# Substitutions in a nanobody against a GYD domain-containing protein

The target is a GYD domain-containing protein.

Target sequence: MRYVLDYADDRDNPVYTDFQAGDRKAAIAKAKRLLAKAIKTVDFSLHGAYIFVDPTGVARDVDDMIPFGMLSTMAYASIVTPSMISFDDRDAKAAIAARLAQ

Starting nanobody, numbered sequentially along the chain: EVQLVESGGGVVQPGGSLRLSCAASGSVSRLIFMAWYRQAPGKQRELVALILSSGRSGSADSVKGRFTISRVNAKDTVYLQMNSLRPEDTALYYCYMFARYRGAYREYWGQGTLVTVSS

Co-folded model of the target and the binder:
């Protein structure tokens, strides 16, 4: 399933990093590695990131993706997971698929 | 800094309806989502409904078909329409915003509005 790691500089210029993972545990582990690499390579202070999941594989904007969880100082903090909510719009199939991929 | 102000809580009979409102003031660089949570006495706080910055929305299975979240984009006001209320819906309902400001992710909580469904 497609995931996106989202973080930004102090001026809110976003940096998006796409990645694939087979389940929730794998997604969190990969996001931690990507954030650790980003902390060491970016030229600004980076203290956390957010994870989005795109069960469709074709979303062009994180605004169309489902919030998955937050990483802060390499710790995972879940704010919303796909299993907590059933979406009421035309993308309900995508939300259900994301729920099943945990 | 964002402040969230809920209103619309009260006492209703089972089968009744209420509409909760949450007005957001202040600014963020990027809204991620807004939501309603609830906490009944002696229970953990639980997510009830969520609306994304895109306007896509959903609700928890326990309230699916009865509660609907919506947003007025021009005012950053969210609503929770609660229909077919049951005694087990009695709780303190919190407005919630998750957003980014100057590269930092922030959670914002309202003070809560009490909903009592008395049999």
């Amino acid at each position: 399933m497609r995931y996106v790691l989202d973080y930004a500089d102090d001026r809110d210029n976003p940096v998006y990093t796409d990645f694939q993972a087979g389940d929730r545990k794998a997604a969190i582990a990969k996001a931690k590695r990507l954030l650790a690499k980003a902390i060491k390579t970016v030229d600004f202070s980076l203290h956390g990131a957010y994870i989005f999941v795109d069960p469709t594989g074709v979303a062009r904007d994180v605004d169309d993706m489902i919030p998955f969880g937050m990483l802060s100082t390499m710790a995972y903090a879940s704010i919303v997971t796909p299993s907590m909510i059933s979406f009421d719009d035309r993308d309900a199939k995508a939300a259900i698929a994301a729920r099943l991929a945990q | 800094e964002v402040q969230l102000v809920e209103s619309g809580g009260g006492v209703v009979q089972p089968g009744g309806s209420l509409r909760l409102s949450c007005a957001a003031s202040g600014s963020v660089s990027r809204l991620i989502f807004m939501a309603w949570y609830r906490q009944a006495p002696g229970k953990q706080r639980e997510l009830v409904a969520l609306i994304l910055s895109s306007g896509r929305s959903g609700s928890a299975d326990s309230v699916k078909g009865r509660f609907t979240i919506s947003r007025v984009n021009a005012k950053d006001t969210v609503y929770l329409q609660m229909n077919s209320l049951r005694p087990e819906d009695t709780a303190l309902y919190y407005c919630y915003m998750f957003a980014r400001y100057r590269g930092a992710y922030r959670e914002y909580w309202g003070q809560g509005t009490l909903v009592t469904v008395s049999s």

All structures and binding outcomes here come from computer models of the complex, not from measurements.

## S29I/S57T/Y105F/E107T

Against the starting design, our first baseline, the predicted effect is strongly negative. The variant has no reliable pose. In the baseline, S29 in CDR1 and Y105 in CDR3 both hydrogen bond to target aspartates, D12 and D6. Isoleucine and phenylalanine lack hydroxyls, a possible cause, though four simultaneous substitutions leave the blame uncertain.

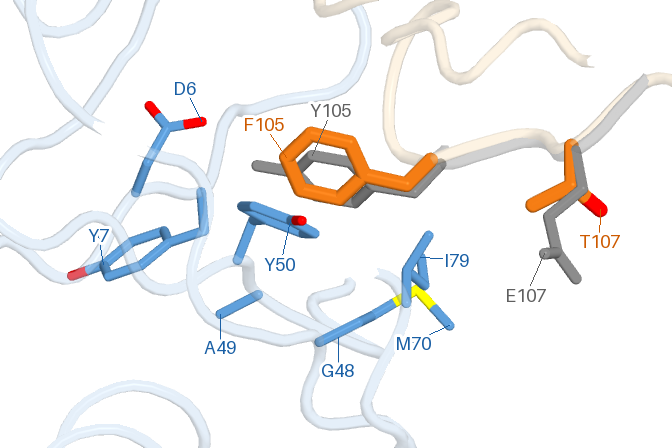
Y105F/E107T overlaid on the baseline pose near target D6, Y50 and M70, with old side chains gray, new ones orange and target residues blue. Here and below, any dashes link polar atoms that lie close in one sampled model; the text counts only contacts that most of the models share.

## S29T

This substitution has a negative predicted effect. Binder S29 hydrogen bonds to and rests against target D12, whereas the threonine variant cannot be placed with confidence. Threonine keeps the hydroxyl, so its extra methyl may crowd the site or disturb the loop.

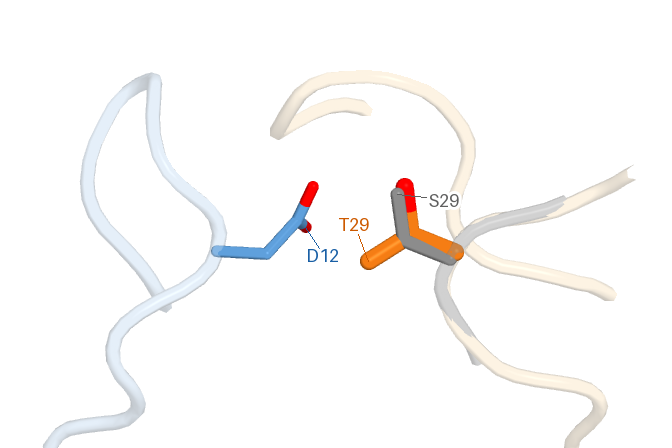
S29T overlaid on the baseline pose beside target D12.

## R56H/S57W/R100L/R102Y

The predicted effect is negative by a wide margin. Two of the replaced arginines form salt bridges: R56 in CDR2 with target D89, and R100 in CDR3 with target D6 and D12. Giving up these charge pairs may be why no dependable complex emerges.

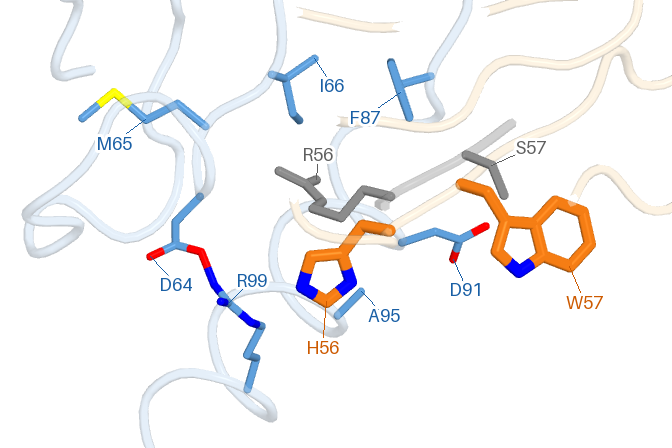
R56H/S57W with target residues including D64, F87 and R99.

## G58P

Proline here has a large negative predicted effect and leaves the pose uncertain. G58 in CDR2 only grazes target residues 85–88, but its neighbors S57 and S59 form backbone hydrogen bonds with target D88 and S86. Proline's ring restricts the backbone and could disrupt that pairing.

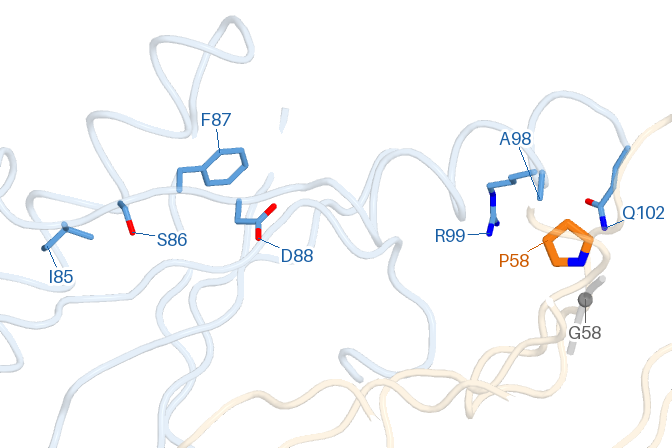
G58P with target residues including I85, S86, F87 and D88.

## L52K/S53G/S57A/R106E

For this variant, the predicted effect is strongly negative. In the baseline's CDR2, L52 lies against target P67 and F87, and S53 hydrogen bonds to target D63. Lysine brings charge to a nonpolar contact and glycine removes a hydroxyl; either could explain the lack of a convincing pose.

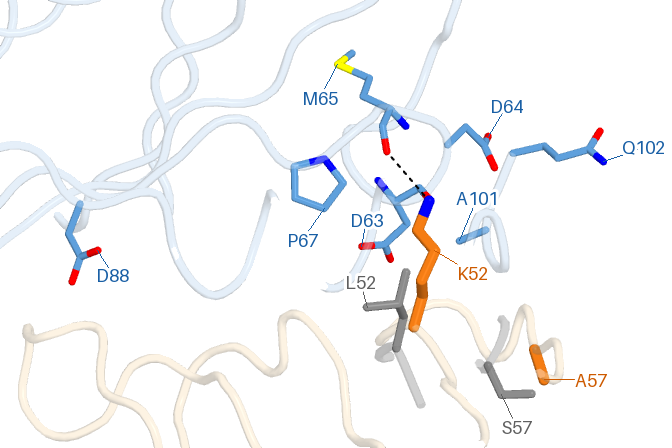
L52K/S57A with target residues including D63, P67 and D88.

## L52K

On its own, L52K has a strongly negative predicted effect, again without a reliable pose. It could therefore account for the previous result. Target P67 and F87 offer no counter-charge, which probably makes them better partners for leucine.

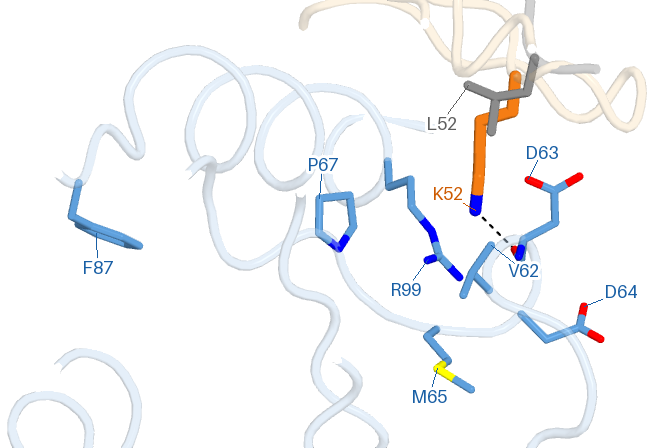
L52K with target residues including D63, P67 and F87.

## L52R/G58A/Y96S/Y105W

The predicted effect is sharply negative, and the binder's placement is unresolved. Arginine puts charge at binder position 52, as lysine did. Tryptophan may also be too large for Y105's site along target G48, A49, Y50 and M70. The individual contributions cannot be separated.

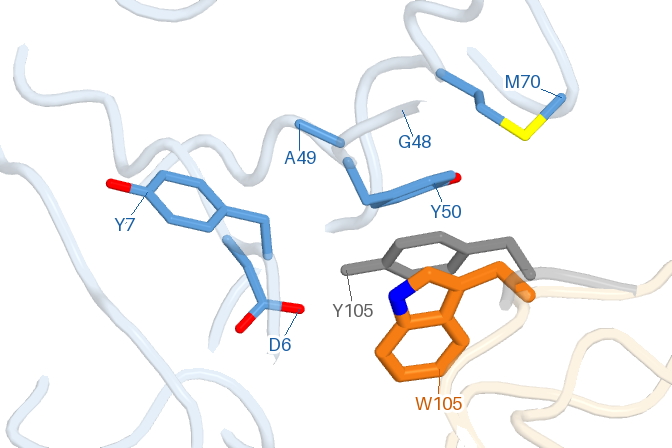
Y105W overlaid on the baseline pose near target D6, Y50 and M70.

## R30K/S54G/F98E/G103A

Together these have a strongly positive predicted effect, and the variant becomes the baseline. In CDR3, F98 made only packing contacts with target Y50 and M70. E98 keeps both, hydrogen bonds to Y50 and forms a salt bridge with target K93, suggesting that this site suits an acid.

Binder K30 retains the salt bridge to target D63 but loses arginine's hydrogen bond to target Y16. G54 bonds to the D63 backbone through its own backbone, and A103 preserves a backbone hydrogen bond to target D12. The pose also shifts, with binder I32 gaining target P67 and binder R100 bonding to the D12 backbone. The credit belongs to the set as a whole.

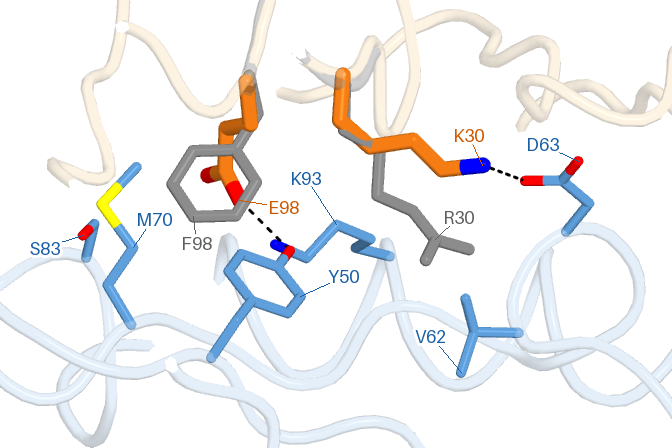
F98E and R30K, with the old binder overlaid on the new pose, near target Y50, D63, M70 and K93.

## I32E/F33Y/G54Q/S57G

Relative to the new baseline, the predicted effect is strongly negative. I32 in CDR1 sits against target Y50, F52 and P67, and binder F33 also touches P67. A glutamate would be costly to bury in this largely nonpolar patch, one plausible reason that no credible pose is found.

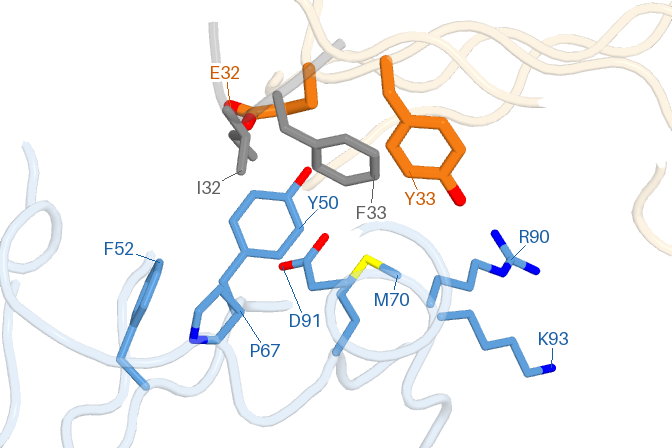
I32E/F33Y with target residues including Y50, F52 and P67.

## G58A

The predicted effect is positive, and G58A is carried forward into the baseline. In the shifted pose, binder G58 only brushes L100 on the target's C-terminal helix. Alanine packs against it, probably filling a small gap without proline's backbone restrictions. In CDR3, A104 gains contact with target Y76, and Y105 adds a backbone hydrogen bond to target S72.

G58A also appeared alongside L52R in a variant that fared badly, showing how a useful substitution can be hidden by its companions or depend on its background.

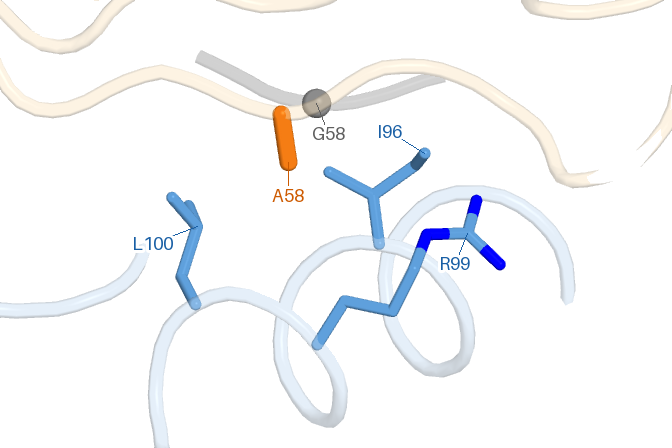
G58A beside target I96, R99 and L100.

## F33N/L50R/L52F/A103V

This combination has a large negative predicted effect and yields no trustworthy pose. It alters three hydrophobic binder contacts: F33 with target P67 and K93, L50 with target I96, and L52 with target P67 and L100. Asparagine and arginine likely suit such packing poorly, and valine may crowd target H47 beside binder position 103.

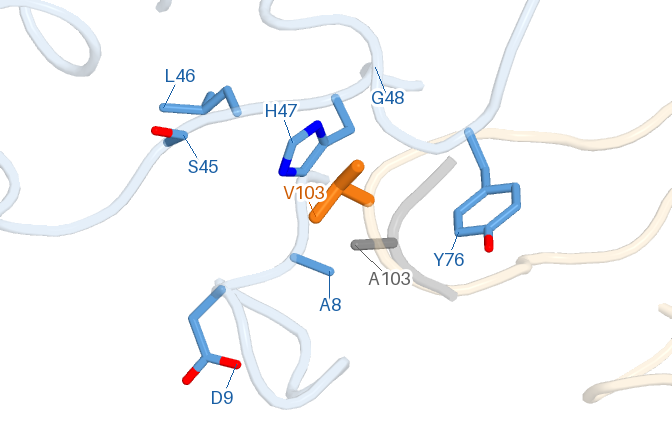
A103V overlaid on the baseline pose near target A8, H47 and Y76.

## K30R/I32P/R102I/Y105M

Here the predicted effect is heavily negative, with no settled pose. Methionine cannot reproduce binder Y105's hydroxyl bond to target D6 or its broad ring contact, and proline may distort CDR1 at the target's Y50 and F52. The result says little about restoring R30 alone.

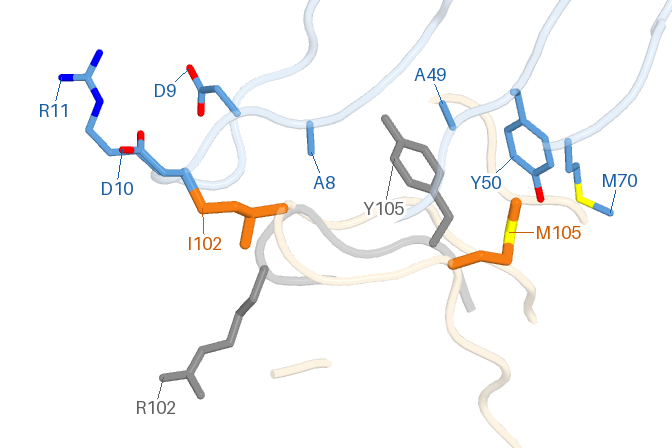
Y105M/R102I with target residues including A8, Y50 and M70.

## E107S

Serine has a negative predicted effect. E107 in CDR3 had no stable contact in the starting design, but now forms a salt bridge with target R90. Short, neutral S107 loses it and just grazes target M70. Binder R56, A58 and A104 also lose contacts, so the charge pair may help steady the whole pose.

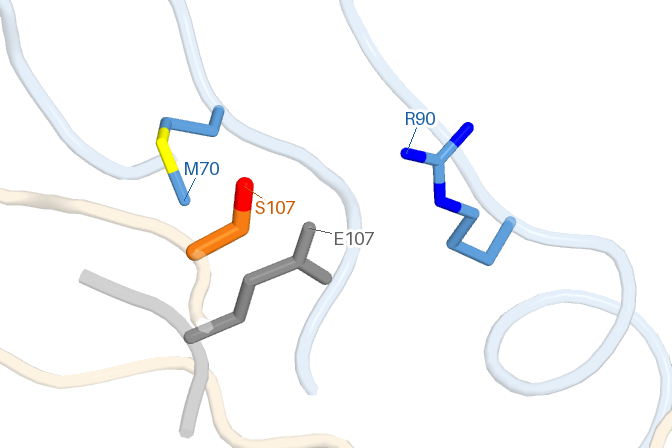
E107S beside target M70 and R90.

## I32R/S57D/Y101Q/A103M

The predicted effect is strongly negative, and the modeled complex is unreliable. Binder S57 and Y101 have only marginal contacts to lose. Likelier causes are arginine's charge against target Y50, F52 and P67, or methionine's bulk where A103 meets target H47.

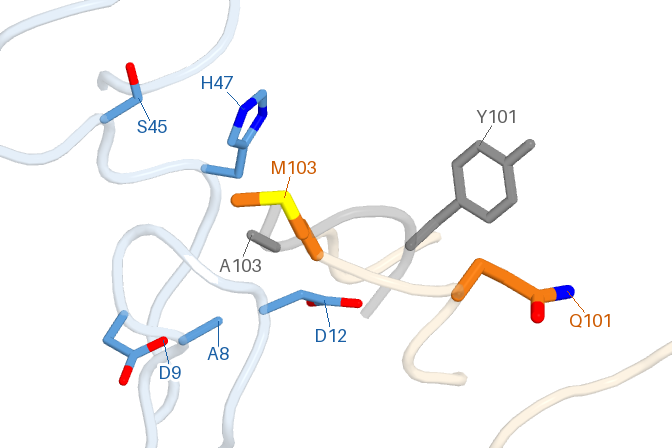
A103M/Y101Q with target residues including A8, D12 and H47.

## I32L/L50F/S53A/G54Y

These substitutions have a strongly negative predicted effect. Binder L32 keeps isoleucine's partners, but F50 loses target I96 and A53 loses the hydrogen bond to target D63. Y54 still bonds to the D63 backbone and adds packing on target M65 and P67.

The pose shifts, and although binder Y105 gains a backbone bond to target H47, binder S29, F33 and L47 all lose contacts. The larger rings may displace the binder, costing more than they add.

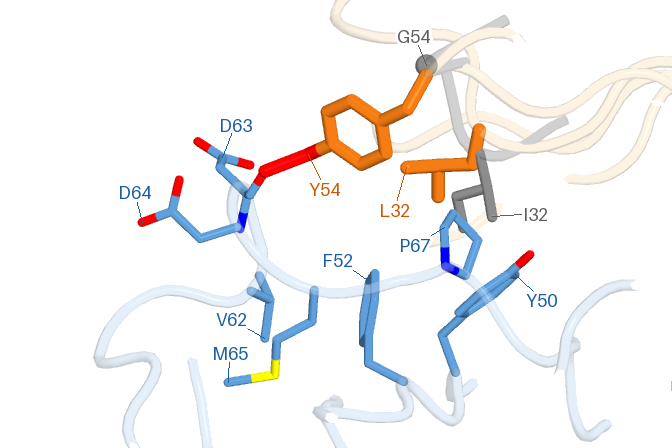
G54Y/I32L, with the old binder overlaid on the new pose, near target Y50, F52, D63 and P67.

## R100K

Despite the conserved charge, the predicted effect is strongly negative. Binder R100 packs on target A8 and holds target D12 by both a salt bridge and a bond to its backbone. K100 pairs with target D6 instead. Some packing is gained elsewhere, but binder S29, G54 and R56 lose hydrogen bonds. Arginine's flat guanidinium group, with its several donors, probably anchors the loop in a way lysine cannot.

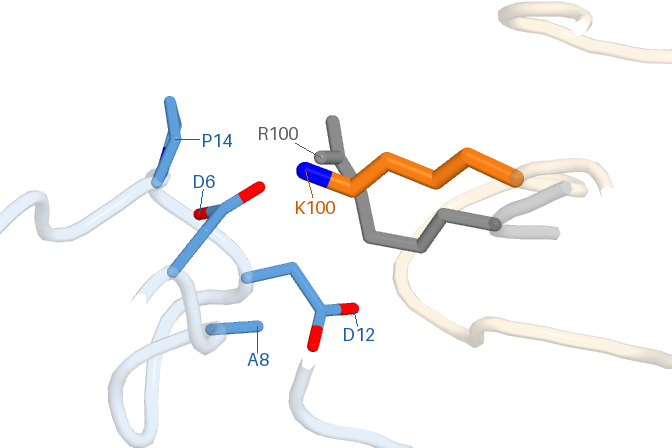
R100K beside target D6, A8, D12 and P14.

## L52M/S57P/Y101L/Y105L

A large negative effect is predicted, with no well-defined pose. Leucine removes the ring and hydroxyl with which binder Y105 engages target D6, Y50 and their neighbors. Proline could also reshape CDR2 near target L100, so the cause remains open.

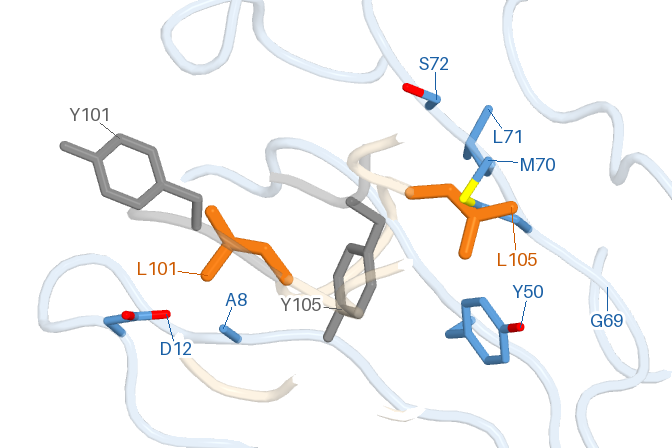
Y105L/Y101L overlaid on the baseline pose near target D12, Y50 and M70.

## I32Q/F33L/R56G/S57P

The predicted effect is again strongly negative, and the binder cannot be positioned reliably. Glutamine puts a polar group against target Y50, F52 and P67. Glycine removes the R56 side chain, which bonds to the backbones of target D64 and L100. Both plausibly contribute.

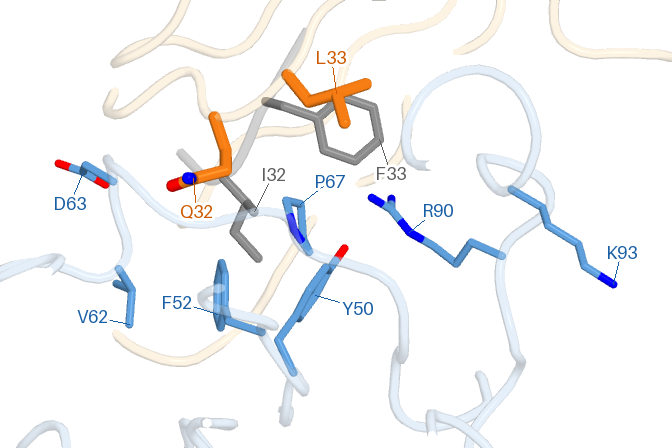
I32Q/F33L with target residues including Y50, F52, P67 and K93.

## K30S

This single substitution has a large negative predicted effect. K30 in CDR1 forms a salt bridge with target D63, while S30 makes no lasting contact. Binder S29, R56 and R100 lose interactions too, suggesting that a long, positive side chain here supports all three loops.

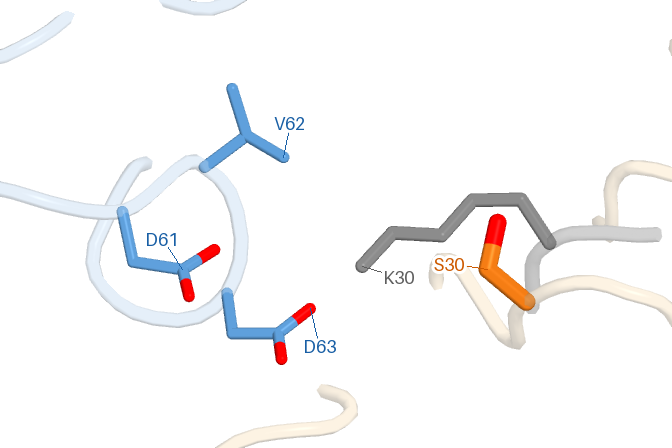
K30S beside target D61, V62 and D63.

## What the predictions favor for this target

The best design carries R30K/S54G/G58A/F98E/G103A. Its modeled interface is confident, and its predicted binding is much better than that of the start.

Final sequence: EVQLVESGGGVVQPGGSLRLSCAASGSVSKLIFMAWYRQAPGKQRELVALILSGGRSASADSVKGRFTISRVNAKDTVYLQMNSLRPEDTALYYCYMEARYRAAYREYWGQGTLVTVSS

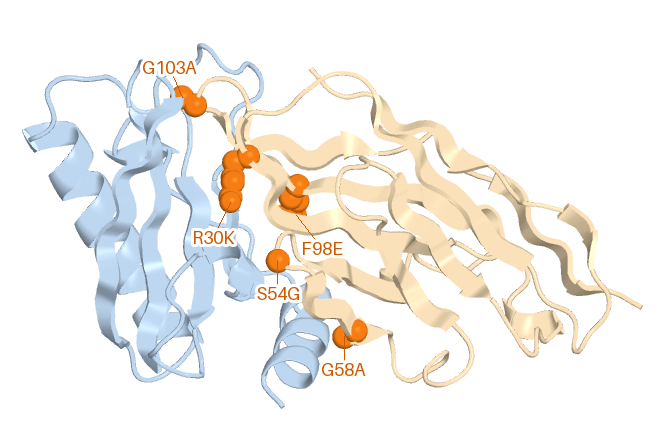
The final complex, with the target pale blue, the binder pale orange and side chains that differ from the start as orange spheres.

The predictions favor matched charges. Single substitutions support binder K30 against target D63, E107 against target R90, and specifically arginine at binder position 100 against target D12. Binder E98 pairs with target K93 and Y50, although it was introduced only as part of a set.

They also favor hydrophobic side chains of modest size: binder I32 on target Y50, F52 and P67, L50 on target I96, and L52 and A58 on target L100. Binder Y105 supplies both a ring for packing and a hydroxyl for target D6, while small residues at binder positions 29, 53, 54 and 103 hydrogen bond to target D12 and D63. Of these residues, only S29, L52 and A58 are backed by single substitutions, the first two in the starting design.

The models argue against placing charge on the nonpolar patches, putting proline in CDR2 and enlarging the small contact residues of the final design. Even conservative swaps, such as S29T and R100K, are predicted to weaken binding.